Biochemist: This site mixes greasy side chains, arginines and strand edges that need hydrogen-bond partners. How does one small protein satisfy all three? The target is a DEAD/DEAH box helicase family protein from an unclassified Streptomyces, possibly just one domain, and we have an 88-residue minibinder.

Target sequence: MATTTRLRPAATAPASASRLKTRLRGGQQIAVDTSASSFIEGYRRVSVYMATGTGKTLVALHIVQETAPEGASLVAVPSLRLLEQTAAKWHSEGRPGRYLGVCSSDQPADPYLAGILTMVDTADDLAQQAADAQGPLNVFCTYNSLDKVVEAHRDFHLPRWDVVVVAR

Starting binder: MIIILPRKHFSNSEEELLEYAKSIIKGNEDGENIPVVIIVDPDDPEVGTVPVVVFETRKEAEKYVEETIKKLEKEGLEYYIVEVEKAR

The predicted pose of the binder on its target:
């Protein structure tokens, strides 16, 4: 059974999200505002579907920056290529803090990420690098590496997340 | 599609949060009373509301979303569909 109601979009972006390089327009901003409002209303999960090439990475960034501007975020992605693309986009847009990638390779292929994204391949190293971080924490992992994040929480006291993103 | 999980609506266990994320990755999640918001790039940014359709089950919501995406892509429209789930 389905029912229909109407929602009022959020009036303005919070100041923390407005610090990002790209200002969202139209439906992107409404999707971000609807997502952020739903978390305030007690929803534990938001799924945003959008056309290919319409800024999936950017929408996720704005939601995270609005809802956890000083917080720790975990981003699970299906591949190393998407891991690097997402991390590079978030950094170039101005998301502050430490950038860690969880994968078996120990260096990023994207030259933009040299000196920006630190690759870790063990749960112990992940927890150590996260503990040394100053300010917000941004961790990107492949689906195949998510068990290392679980191990880091269980065995090495990895700090808790404020928000988790799954990109499918 | 992207899925966002705010920590505050899960229990005190990071294991619970990450197991839920794994279930999303595998496609093995369930849910009830699923609000769906359809956002098509509107002509008038002063429109104060967007429609919310609430489905009893995730399967019904997913079918609606799939059918809506097919229609919007056939028409060449840019869209954002937001689906939300309450804490349990």

Structural biologist: All the structures here are computed, and every statement about binding is a prediction drawn from a modelled interface, not a measurement. Each round mutates the baseline, the best binder so far.

Biochemist: Take I24P and Y79R. In the binder's first helix, I24 contacts target R45 and hydrogen-bonds through its backbone to R168. Y79, in the fourth strand, lies against target M50 and A51. What happens?

Structural biologist: Predicted affinity decreases sharply, and the binder cannot be placed reliably. Proline may disrupt the helix, or arginine may suit that nonpolar patch poorly.

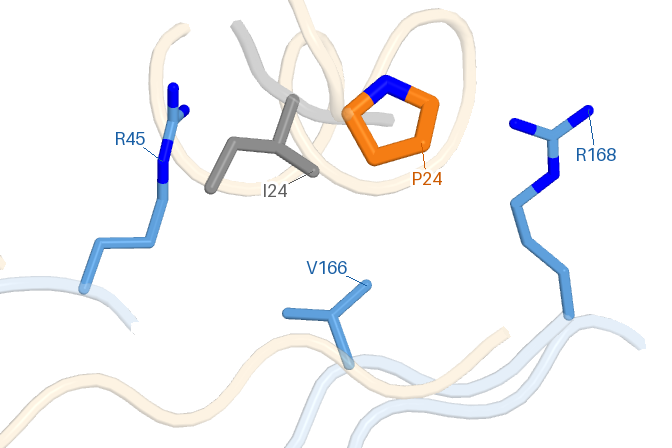
I24P near target R45, V166 and R168, with the old side chain gray, the new one orange and target residues blue. Only one of the repeated predictions is pictured each time, with dashes for its possible hydrogen bonds; the text follows the consensus of the predictions, so the two can differ.

Biochemist: What about T49S and P51T in the third strand? T49 rests on target R6 and L7, while P51 grazes T5 and R6.

Structural biologist: The modelled interface improves, and both enter the baseline. The new residues only brush target residues 4 to 9, so contacts explain little. Replacing proline might help the strand by restoring a backbone NH.

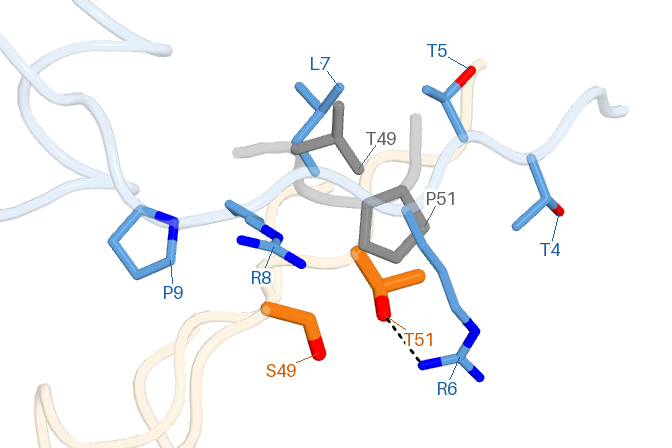
T49S and P51T beside target T4 through P9.

Biochemist: And P42Q with F55W? Loop residue P42 now has no stable partner, and F55 touches target A2.

Structural biologist: They are predicted to destabilize the complex severely, leaving no trustworthy pose. Lost loop rigidity or tryptophan's bulk could be responsible.

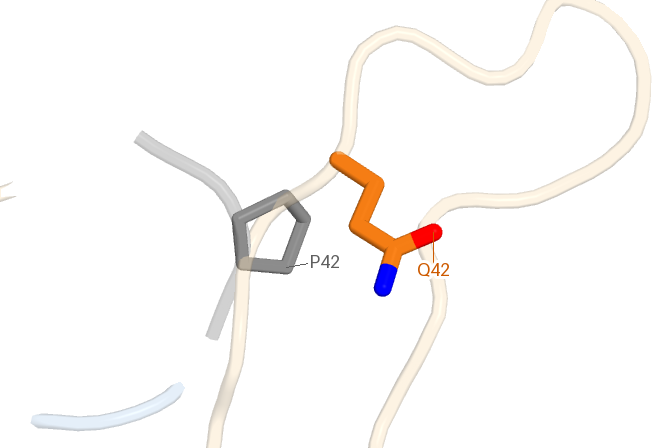
P42Q, with no target residue close enough to draw.

Biochemist: How about M1R and I25W? M1 contacts target Y49 and R168, pairing backbones with the latter. I25 meets target Y143 and V166.

Structural biologist: The modelled interface deteriorates drastically, with no dependable pose. Arginine may repel target R168, and tryptophan may crowd its hydrophobic neighbours.

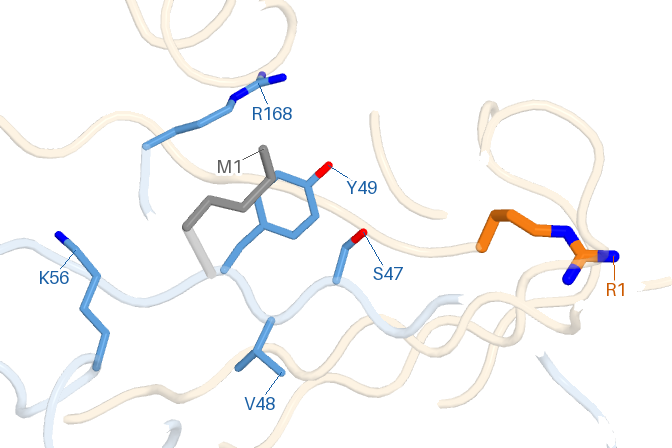
M1R near target Y49, K56 and R168.

Biochemist: Next are Y20Q and V53L. Y20 lies against target R44 and R45, and V53 against T4.

Structural biologist: Predicted affinity decreases. L53 keeps its contact, but Q20 only skims target R45. An aromatic ring probably offers those arginines a better surface.

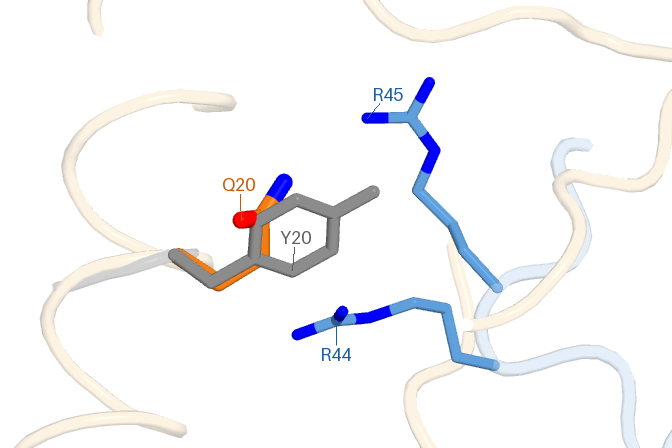
Y20Q beside target R44 and R45.

Biochemist: Consider V52E and K86R. V52 pairs with the backbone of target T5 and touches I30. K86 contacts target S38 and Y43.

Structural biologist: This pair is predicted to stabilize the complex, and the baseline takes both. E52 keeps the pairing and touches target L7, while R86 hydrogen-bonds to target Y43. Arginine's extra donors plausibly help, though neither mutation appears alone.

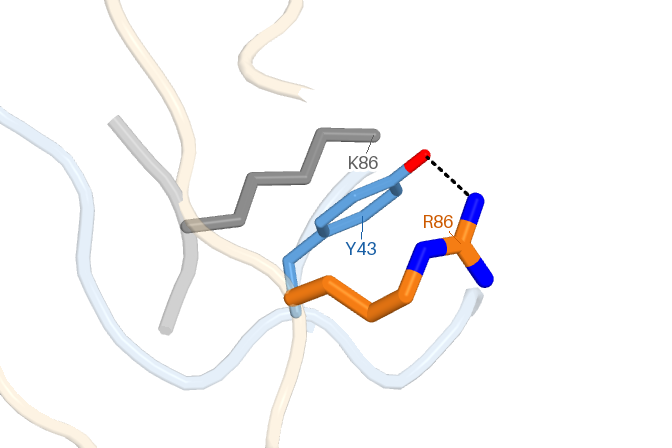
K86R beside target Y43.

Biochemist: What of M1E and E78Y? M1 sits against target S47, Y49 and R168, and loop residue E78 hardly reaches R25.

Structural biologist: The modelled interface deteriorates, although E1 gains a salt bridge to target R168 and a hydrogen bond to Y49, and Y78 reaches T54. Third-strand contacts are lost elsewhere. Both charges have now accompanied losses at position 1, so it may prefer a neutral side chain.

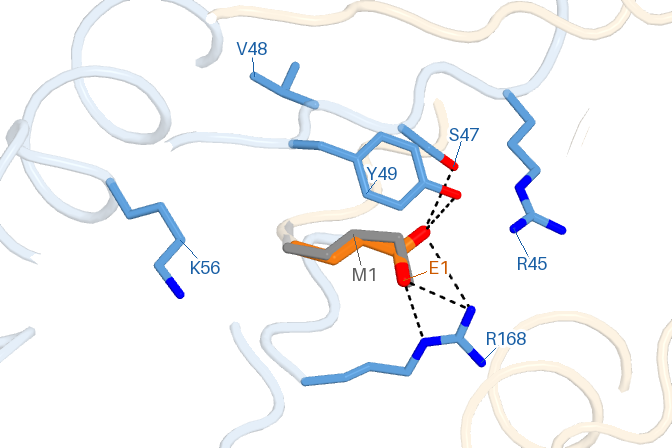
M1E near target S47, Y49 and R168.

Biochemist: Then R7K and I69A? Loop residue R7 contacts target W161 and D162, near the like-charged R160. I69, in the second helix, touches target Y49.

Structural biologist: Predicted affinity falls. K7 keeps those contacts and adds a salt bridge to target D162, but A69 loses the tyrosine. That missing hydrophobic contact is the likelier cost.

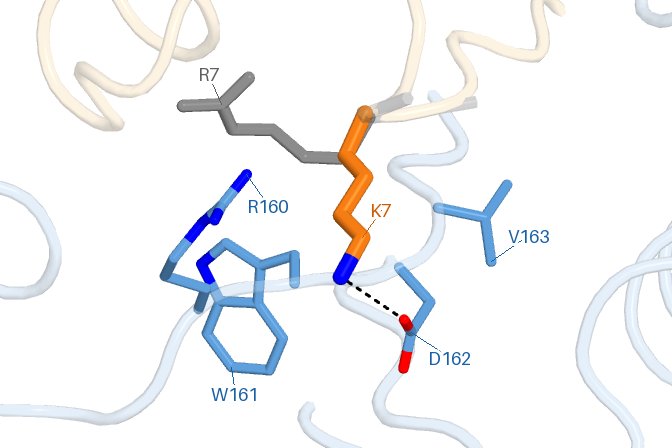
R7K beside target R160, W161 and D162.

Biochemist: Suppose R7K comes with P35V, where second-strand P35 touches target Y43?

Structural biologist: Predicted affinity is essentially unchanged, and the baseline stays. K7 still meets target W161 and D162, while V35 has no lasting contact. Lysine seems tolerable, which points further toward I69A in the previous round.

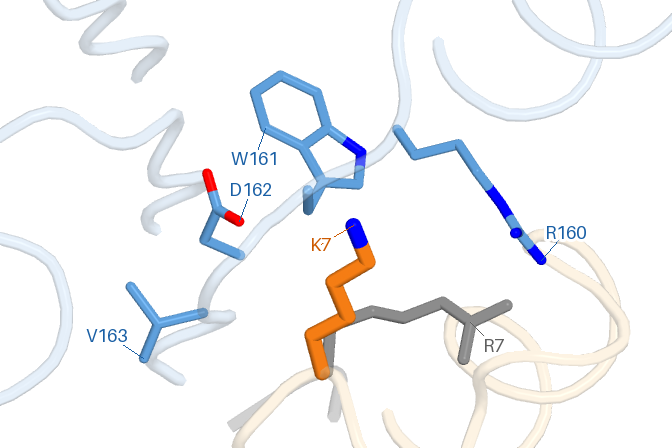
R7K near target R160 through V163.

Biochemist: What do I4K and R58P do? First-strand I4 nestles against target F39 and I63 and pairs with the V46 backbone. R58, in the second helix, is near target R45.

Structural biologist: The modelled interface deteriorates greatly, and no reliable pose emerges. Burying lysine among hydrophobic residues is probably costly, and proline may also strain the helix.

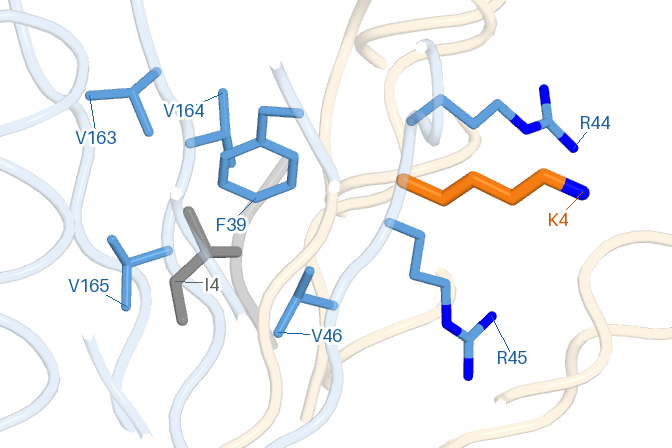
I4K near target F39, V46 and V164.

Biochemist: And F10H with E14K? Loop residue F10 touches target R44. First-helix E14 contacts target H153 and R160 and hydrogen-bonds to the W161 backbone.

Structural biologist: Predicted affinity decreases steeply. H10 loses its contact, K14 touches target V150 instead, and binder I2 loses several contacts. A positive charge likely fits poorly near target R160.

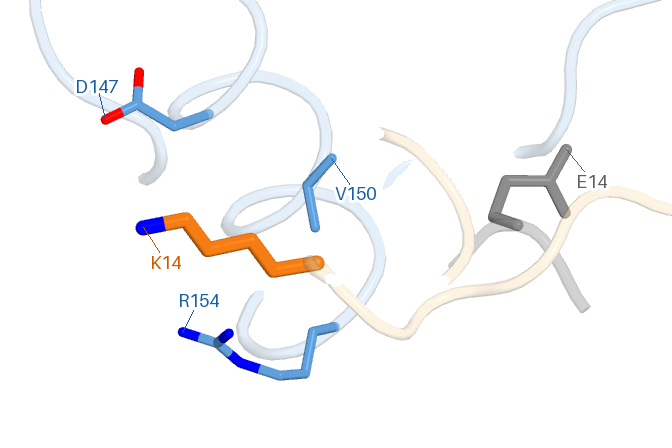
E14K near target D147, V150 and R154.

Biochemist: How do I2W and R58D fare? I2 fits among target V48, K56, V59, A60 and A167, while R58 faces the like charge of R45.

Structural biologist: They are predicted to destabilize the complex strongly. W2 keeps its backbone pairing with target V48, but loses packing on V48 and V59 and reaches T57, T86 and V165. It may be too large for the pocket. D58 forms no steady salt bridge.

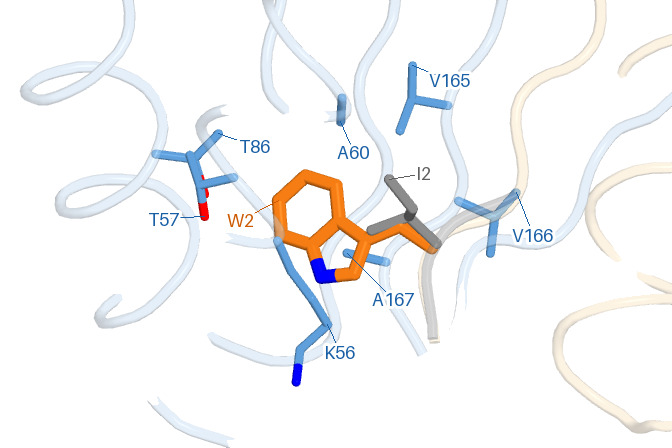
I2W among target K56, T57, A60, T86, V165 and A167.

Biochemist: What about R58Y and Y79V, starting from R58 near target R45 and Y79 on target M50 and A51?

Structural biologist: The modelled interface deteriorates. Y58 rests on target R45, but V79 makes only glancing contacts. Valine may be too short to replace the ring.

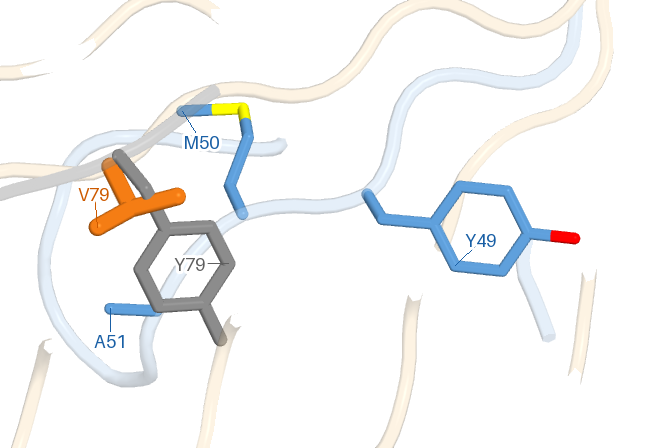
Y79V beside target Y49, M50 and A51.

Biochemist: Take V54T and Y80T. V54 pairs with the backbone of target T3. Y80 hydrogen-bonds to target R25 and covers G27, Q28, A31 and M50.

Structural biologist: Predicted affinity holds about level, so the baseline stands. T54 retains the pairing, while T80 keeps only target M50. Despite its many contacts, that ring appears dispensable here.

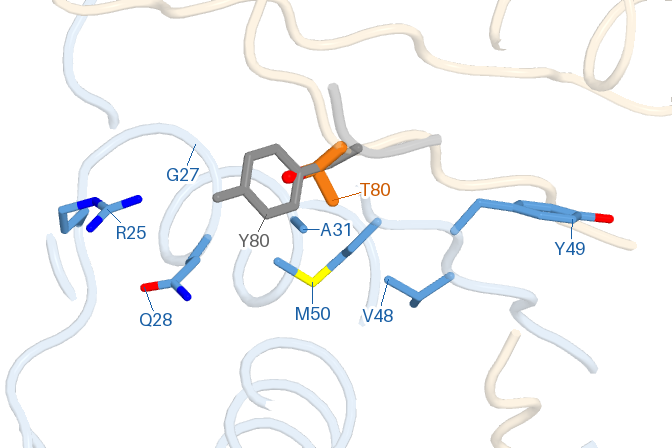
Y80T near target R25, G27, Q28, A31 and M50.

Biochemist: And Y79F with Y80S? Y79 contacts target M50 and A51, and Y80 spans that same R25-to-M50 patch.

Structural biologist: Predicted affinity drops heavily. F79 preserves its contacts, while S80 only hydrogen-bonds to the backbone of target G27. Threonine's methyl and strand preference may supply what serine lacks, though losing the hydroxyl of binder Y79 could also matter.

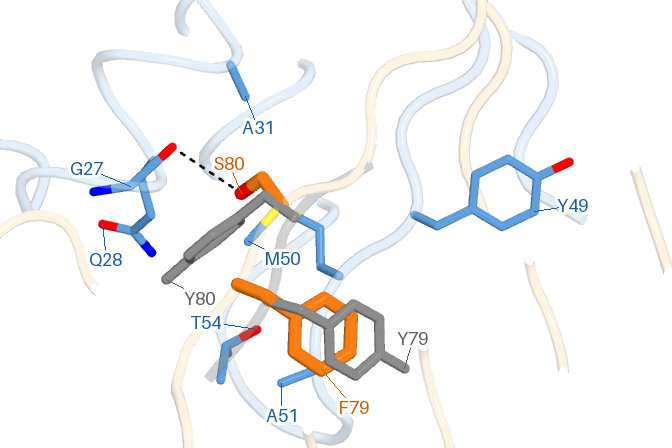
Y80S and Y79F near target G27, M50 and A51.

Biochemist: What happens with S49T and V84M? S49 grazes target R6, and fourth-strand V84 touches target S38 and Y43.

Structural biologist: The modelled interface improves, and both join the baseline. The restored T49 contacts target T4, and M84 adds T34 to its partners. Methionine's reach may fill that space better, but the two contributions cannot be separated.

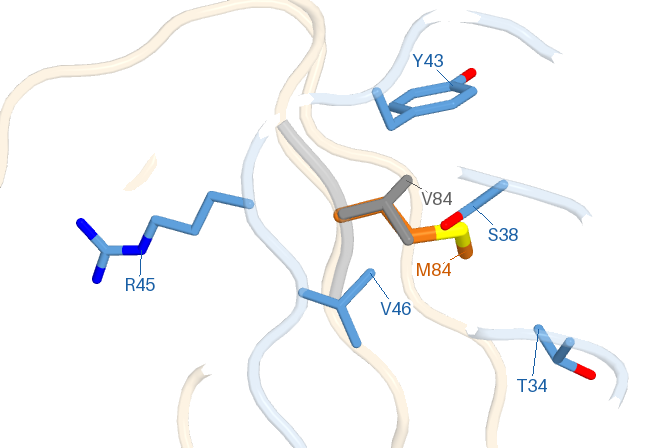
V84M beside target T34, S38 and Y43.

Biochemist: How about E14R and V53I? E14 engages target H153, R160 and W161, and V53 now touches target A2.

Structural biologist: A large destabilization of the complex is predicted. I53 keeps its contact, whereas R14 has no steady partner. Together with E14K, this suggests that positive charge is unwelcome at position 14.

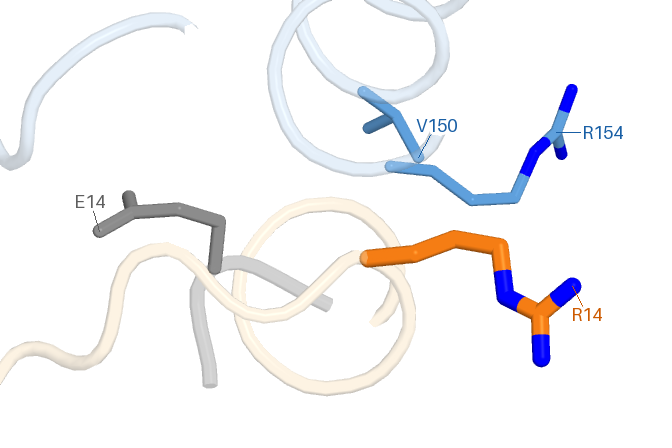
E14R near target V150 and R154.

Biochemist: Which design comes out best overall?

Structural biologist: The one carrying P51T, V52E, V84M and K86R, with position 49 back to threonine. Its modelled interface is confident, and its predicted affinity is far above the starting binder's.

Final binder: MIIILPRKHFSNSEEELLEYAKSIIKGNEDGENIPVVIIVDPDDPEVGTVTEVVFETRKEAEKYVEETIKKLEKEGLEYYIVEMERAR

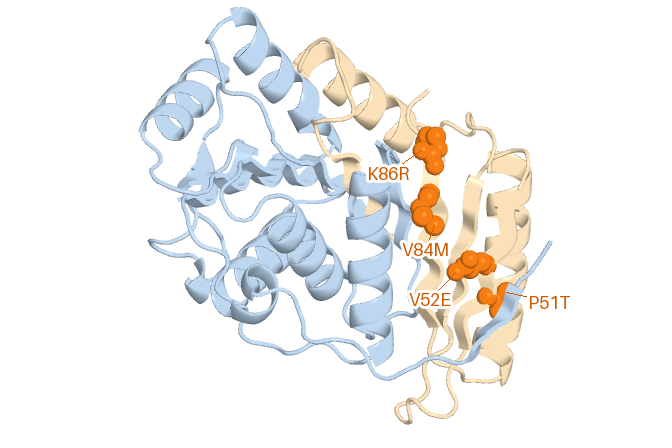
The final complex, with the target pale blue, the binder pale orange and side chains that differ from the start as orange spheres.

Biochemist: So what does this target want?

Structural biologist: The predictions favor backbone pairing through the binder's first, third and fourth strands, backed by well-fitted side chains. That means isoleucines at binder positions 2 and 4 for the hydrophobic pockets, methionine at 1 and isoleucine at 69 against target Y49, and tyrosines at 20 and 79. They favor glutamate at 14 near target R160, methionine at 84 and arginine at 86 around target Y43, and threonine at 51 with glutamate at 52 along the target's N-terminal strand. Position 80 accepts tyrosine or threonine.

They disfavor charge at 1 or 4, positive charge at 14, tryptophan at 2 or 25, serine at 80 and new prolines in the helices. Since every mutation comes with a partner, each preference remains an inference.